Fitting a helical minibinder to acetylserotonin O-methyltransferase

A surface that mixes hydrophobic side chains with exposed polar groups poses a double problem. A binder gains by hiding the hydrophobic parts from water, but each polar group it covers gives up hydrogen bonds to the solvent. The site considered here, on acetylserotonin O-methyltransferase, is such a surface, with helices rich in leucine and methionine lying beside a loop of glycine, serine and threonine.

Target sequence: MRAMHGHTKVAARQVATAFDLSGFTSACDLGGSTGALAYELARQYPGLKVTIFDLPEVIEDAVFFKPHGPEAGQVSFVPGDFFRDTLPEADLYILSKILHNWPDDKVHQLLSRISRSCKPGGGLLVAEQLLDEDKCRPLPALMMSLTMTVLFQGRERSLSEYRSLLQAHGFTDVRAVRTGSTSDAVLATRA

The binder has 65 residues and meets the site with two helices.

Starting binder sequence: SLELKIIFLQIAIPNMQIMIYEIKKNSPDDDPEAKSEILHNEEVLDFQKDMLPIFIKEYIRRLNQ

Structure prediction before any mutation:
């Protein structure tokens, strides 16, 4: 479970600043683990409340990563299973280093659940390494893709693939930023 | 299978270590493209190293059933 905690501070900051998120007041970080991205979002957006929704055993470790600044008060933890339990209400949902763990059928299930929970005008932020459209680059993303395939039934995906998945579930205005770090960012709006 | 996952990691980890070493050895210290590649590959390696003992523990648990 600790192995699935996602971001370095550098990667988290680049994802958190990839888009202007000032229009959101609440966010739910599904599988947000120990909160690396959530705390960075809180730093960038002092008015944003971020709920981390993750399994109880994952949340138990979160105290060891709590920062000392005011952003700590913006982040809360709610135990739950995002495939089974009611999702916390938020105007922005976040999937950071989550979708690459799952085959397409599970991705569709999760996106359907988020779409039902996310009101029109809300957002979905996906943080993953994007493959180029030819799926031959970049090499580190291919290595992670192989690892996800062998260990789970996941893979890395291109922007076109994420756009198609998001559009199938009522999300529009799909935008992406290649951050130059270990995670890129994709933002979409619930139609 | 669990055995194949363990075998994959036992092969992949040392090969990732060699690849990262070669990038560091063959790149100028301040090359931003090399630094980015090293960081990305280190993320892959760290994940693989964290998963291996989890799968080994499960393998041992199943042997004791």

All structures and binding outcomes described here are computed, and none has been measured. Each mutant is made from, and compared with, the best design so far, called the template. The starting binder is the first template.

The mutation H40Q, in the binder's second helix, is predicted to strengthen binding greatly. The histidine lies against target P140, S181 and T182 and hydrogen-bonds to the backbone of S181 and T182. Glutamine retains the P140 contact and the bond to S181, while nearby, binder L39 comes to rest on target S181 and binder E43 on target M144. Since a hydrogen bond is given up, the benefit probably comes from fit: a slim, flexible amide may sit beside this loop more easily than a rigid ring. H40Q joins the template.

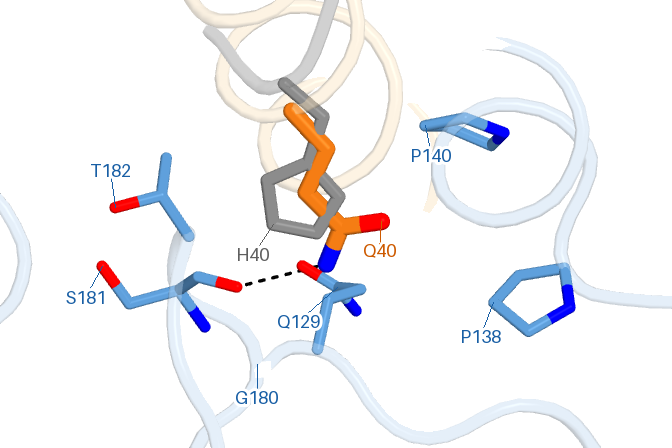
H40Q, with the old side chain in gray, the new one in orange, and target residues including P140, S181 and T182 in blue. Each close-up shows one of several predicted models, with close polar atoms joined by dashes; only those that persist from model to model count as bonds in the text.

At the neighboring position, N41F brings a predicted gain. Asparagine meets only target P140, whereas phenylalanine covers L139 as well. Both target side chains are nonpolar, so an aromatic ring is likely a better partner for them than an amide that needs hydrogen bonds. Elsewhere, binder Q40 settles against target S181, and binder E43 loses its contact with target M144. The template now carries H40Q and N41F.

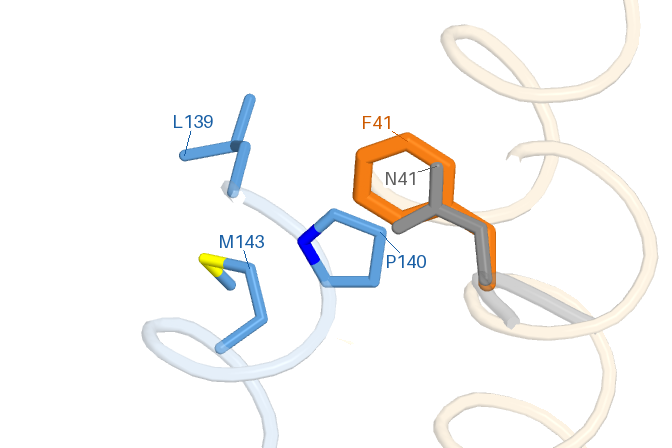
N41F beside target L139, P140 and M143.

Computed binding goes down with F8L, in the first helix. Phenylalanine spans target L146, T147 and V150, but leucine reaches only V150. Hydrophobic character alone seems insufficient here, as the patch calls for the length and breadth of a ring. The template keeps F8.

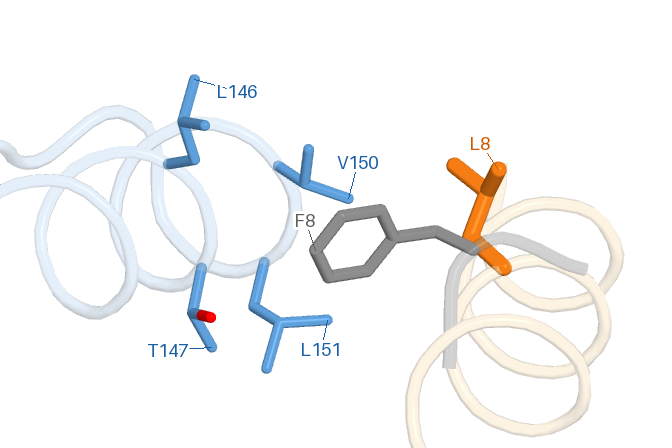
F8L facing target L146, T147, V150 and L151.

The mutant E42Q ranks about level with the template. The glutamate, on the second helix, just grazes target H7, and the neutral glutamine lies more fully against it. A closer contact at this peripheral spot brings no evident benefit, and E42 is retained.

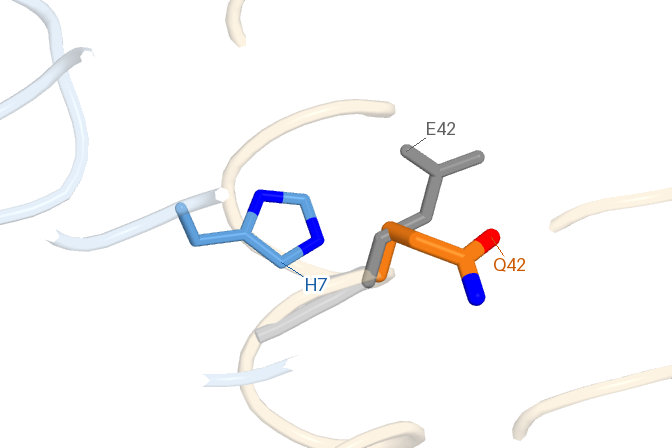
E42Q near target H7.

Predicted affinity scarcely moves with L39I. In the current template, this second-helix leucine rests on target T182, while isoleucine only skims S181 and T182. Moving the branch point of the side chain loosens the contact at no apparent cost, which suggests that the contact contributes little. L39 stays.

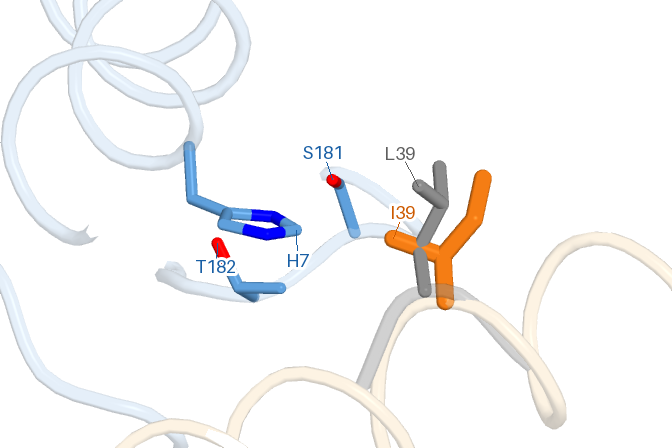
L39I with target H7, S181 and T182.

Together, F41D and D50K cause a large predicted loss. In the template, binder F41 covers target L139 and P140, and binder D50, farther along the second helix, brushes target M1 and M4. The mutant cannot be placed on the target reliably, so its contacts are unknown. Exchanging a ring for a carboxylate beside a nonpolar patch is a plausible cause, but the charge reversal at position 50 may share the responsibility. Neither mutation is kept.

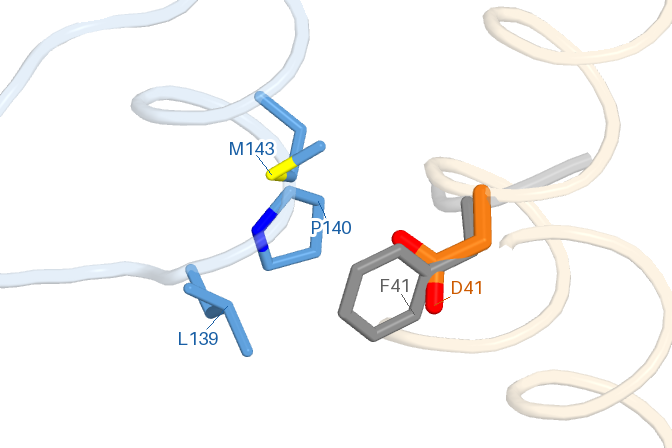
F41D laid onto the template's pose, with target L139, P140 and M143.

M16W is predicted to weaken binding. Both the original methionine and the tryptophan lean from the first helix onto target M143, so the contacts do not account for the difference. One possibility is that the bulky, rigid indole adapts less well to the space around M143 than an aliphatic chain does. The template is unchanged.

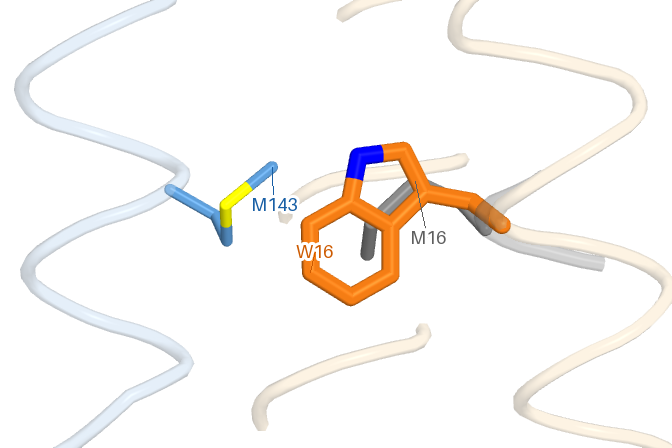
M16W against target M143.

With F8D, predicted affinity falls sharply. Like leucine at this position, aspartate keeps target V150 but loses the ring's contacts with L146 and T147. It also brings a charge to a largely hydrophobic surface. The cost of stripping water from that carboxylate may explain why it fares so much worse than a nonpolar replacement. F8 again remains.

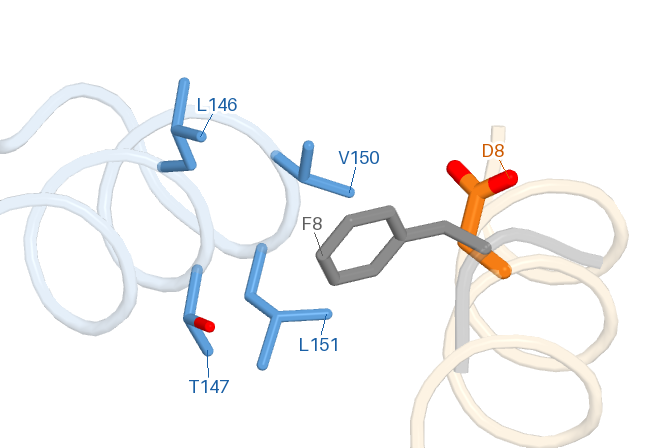
F8D opposite target L146, T147, V150 and L151.

L39E leaves computed binding essentially where it was. Leucine's contact with target T182 dwindles to a light touch with glutamate, and binder Q40 loses its hydrogen bond to the backbone of target S181. Position 39 is probably exposed enough for a charge to stay hydrated. The result also suggests that the value of Q40 does not rest on that backbone bond alone. The mutation is not carried forward.

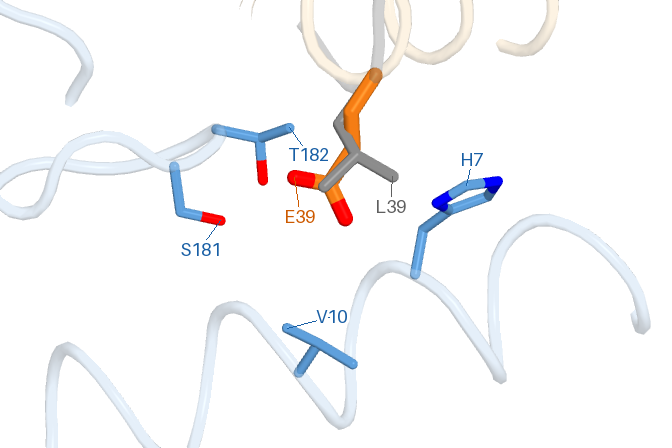
L39E with target H7, V10, S181 and T182.

The mutant V44T ranks worse. Valine sits midway along the binding face of the second helix, against target M143 and M144, and the similarly shaped threonine touches the same pair. Around it, binder F41 gains target M143, binder E43 trades its hydrogen bond to target T182 for contacts with H7 and M144, and binder F47 loses target M144. The likely problem is that a hydroxyl replaces a methyl group among methionines, which are poor substitutes for water, although the surrounding shifts may contribute. V44 is kept.

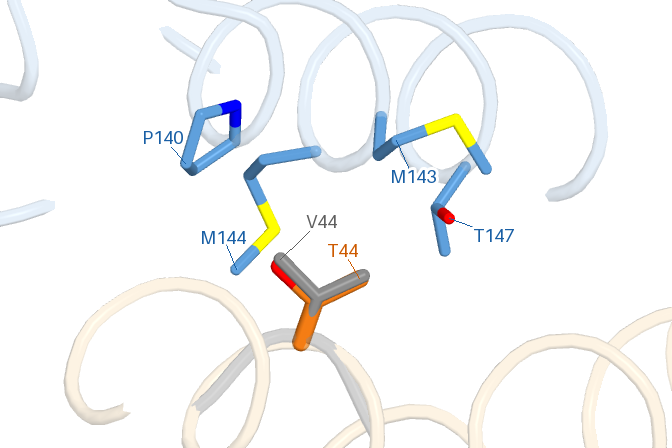
V44T among target P140, M143, M144 and T147.

Computed binding goes up when M16I and D50Y are made together. Isoleucine rests on target M143 just as methionine does, and tyrosine grazes target M1 where aspartate grazes M1 and M4. These nearly unchanged contacts do not explain the gain. A compact branched chain may suit position 16, or replacing aspartate may favor the second helix, but neither mutation is tested alone. Both enter the template, alongside H40Q and N41F.

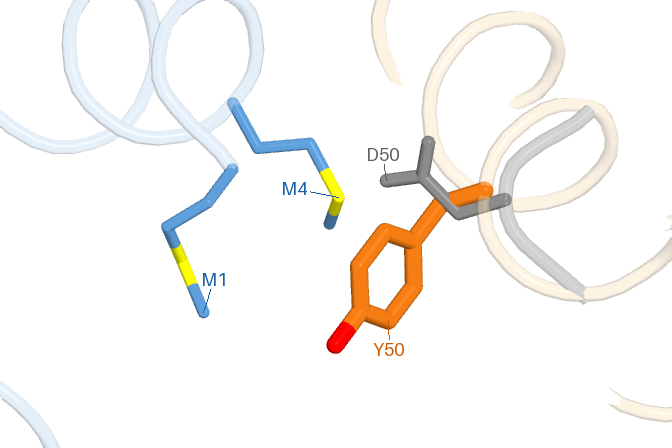
D50Y near target M1 and M4.

Y50E makes no appreciable difference to predicted affinity. Tyrosine's glancing contact with target M1 gives way to glutamate lying against target M4. Position 50 thus accepts an acid as readily as an aromatic ring, so the preceding gain does not seem to require tyrosine. That falls short of crediting M16I, because both residues might simply be better than aspartate. The template keeps Y50.

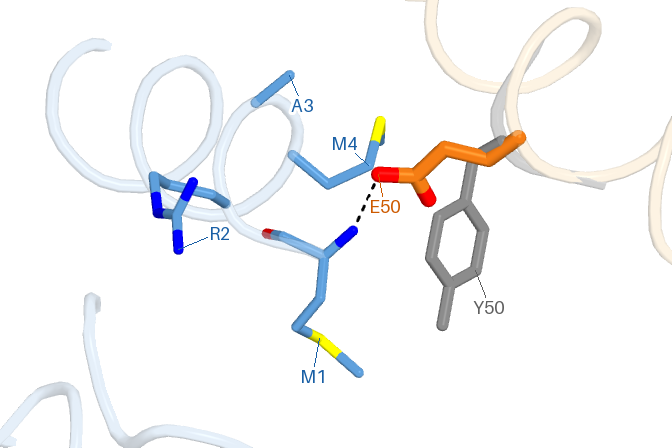
Y50E beside target M1, R2, A3 and M4.

The charge reversal D46R ranks about the same as the template. Aspartate, on the second helix, hydrogen-bonds to target H7, whereas the longer arginine bonds to the backbone of target G6. Binder V44 also picks up a contact with target P140. One polar link appears to stand in for another, with no clear preference for either charge, and D46 stays.

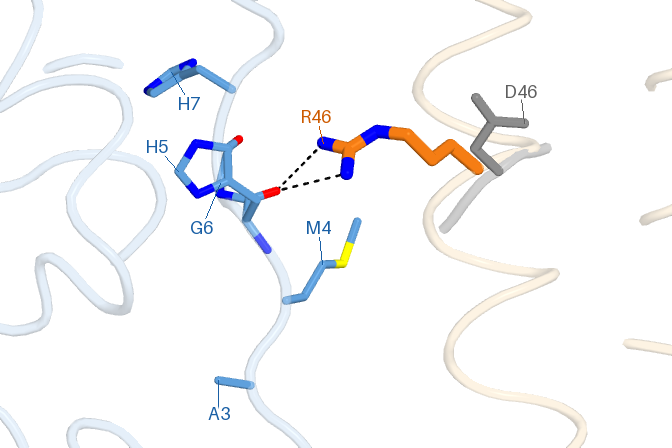
D46R alongside target residues A3 through H7.

Q40Y is predicted to weaken binding severely. In the current template, the glutamine nestles among target Q129, P140 and S181, hydrogen-bonding to Q129 and to the S181 backbone. Tyrosine preserves the P140 and S181 interactions and adds contact with T182, but it loses Q129 altogether. Its contacts resemble those of the original histidine, which also ranks far below glutamine. Taken together, the two results suggest that this recess suits a narrow amide able to reach Q129 better than it suits a ring. Q40 is retained.

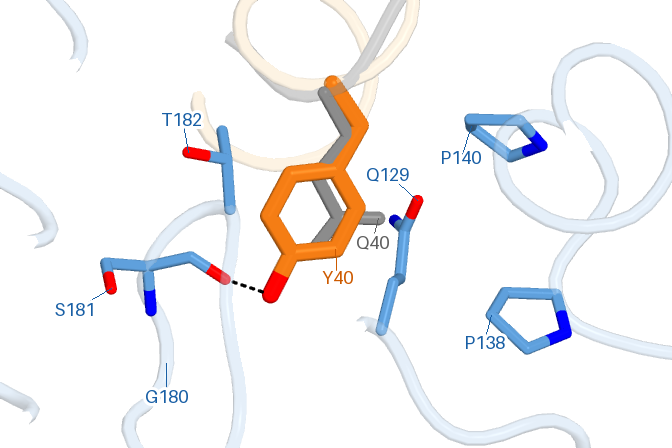
Q40Y with target Q129, P138, P140 and the loop from G180 to T182.

Computed binding holds steady with E42K. Glutamate's faint contact with target H7 disappears, and lysine finds no lasting partner on the target. Acidic, neutral and basic residues all rank alike at position 42, as expected of a side chain that mostly faces solvent. The template keeps E42.

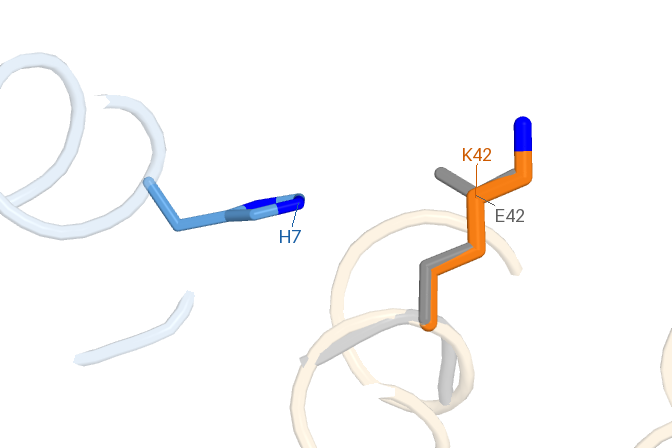
E42K near target H7.

The mutant F8Y shows neither a predicted gain nor a loss. Tyrosine covers target L146, T147 and V150 as phenylalanine does, and adds hydrogen bonds to the side chain and backbone of T147. Binder Q40 also gains contact with target T182. Set beside leucine and aspartate, this supports the view that the ring is what matters at position 8. The new bonds may only repay the cost of taking the hydroxyl out of water. F8 stays.

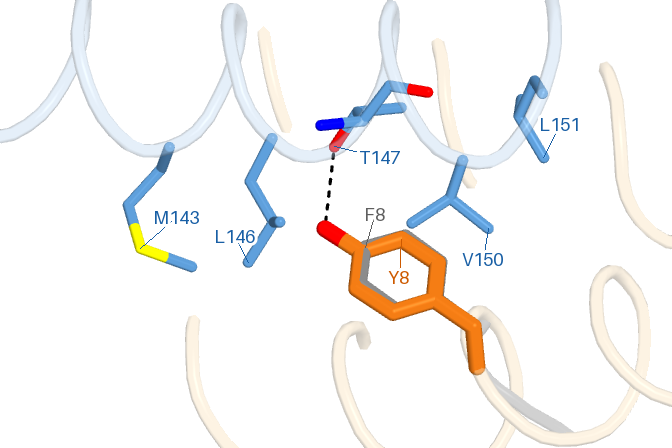
F8Y facing target M143, L146, T147, V150 and L151.

Predicted affinity drops steeply for the double mutant K5Y and E43N. On the first helix, lysine lies along target L151 and hydrogen-bonds to its backbone, while tyrosine touches V150 and L151 without that bond. On the second, glutamate and asparagine both contact target T182. The lost backbone bond could be responsible. So could the lost charge, since binder E43 forms a salt bridge with target K97 in the starting design, although not in the current template. The two effects cannot be separated, and neither mutation is adopted.

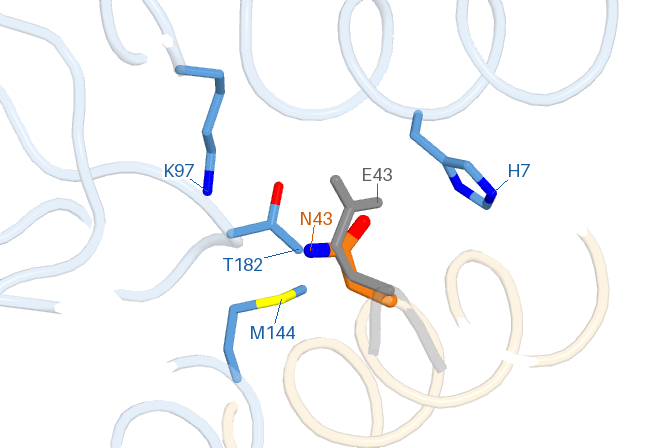
E43N with target H7, K97, M144 and T182.

S36N has little effect on computed binding. Serine, early in the second helix, hydrogen-bonds to the backbone of target G180. Asparagine makes a bond to the same backbone and also lies against the glycine. Either small polar residue seems adequate at this end of the interface, and S36 remains.

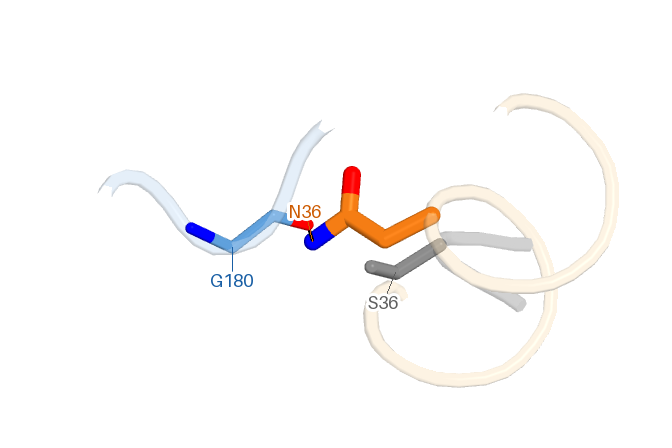
S36N next to target G180.

The best design overall carries M16I, H40Q, N41F and D50Y. It ranks far better than the starting binder in predicted binding, and its interface is modelled with confidence.

Final binder sequence: SLELKIIFLQIAIPNIQIMIYEIKKNSPDDDPEAKSEILQFEEVLDFQKYMLPIFIKEYIRRLNQ

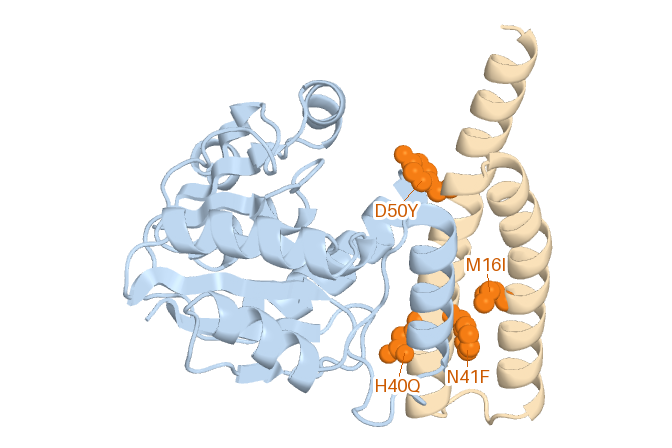
The final complex, with the target in pale blue, the binder in pale orange, and the side chains changed by M16I, H40Q, N41F and D50Y as orange spheres.

The predictions favor a binder that lays a well-fitted hydrophobic face across the target's helices. This means an aromatic ring at binder position 8 over target L146, T147 and V150, phenylalanine at 41 over target L139 and P140, and nonpolar valine at 44 against target M143 and M144. At 16, an aliphatic residue of moderate size suits target M143. Binder L9, F47, M51 and F55 complete this face around target M148, L151 and F152, and binder Q48 bonds to target T147, although no mutant tests these positions.

Beside the target's loop, the clearest predicted preference is for glutamine at binder position 40, within reach of target Q129 and S181, while serine or asparagine serves at 36. Binder K5 and E43 are best preserved, since replacing them together brings a large predicted loss. Positions 39, 42, 46 and 50 are more permissive, and each tolerates a change of charge. The predictions argue against rings at 40, tryptophan at 16, a hydroxyl at 44, a smaller or charged residue at 8, and aspartate at 41 combined with lysine at 50.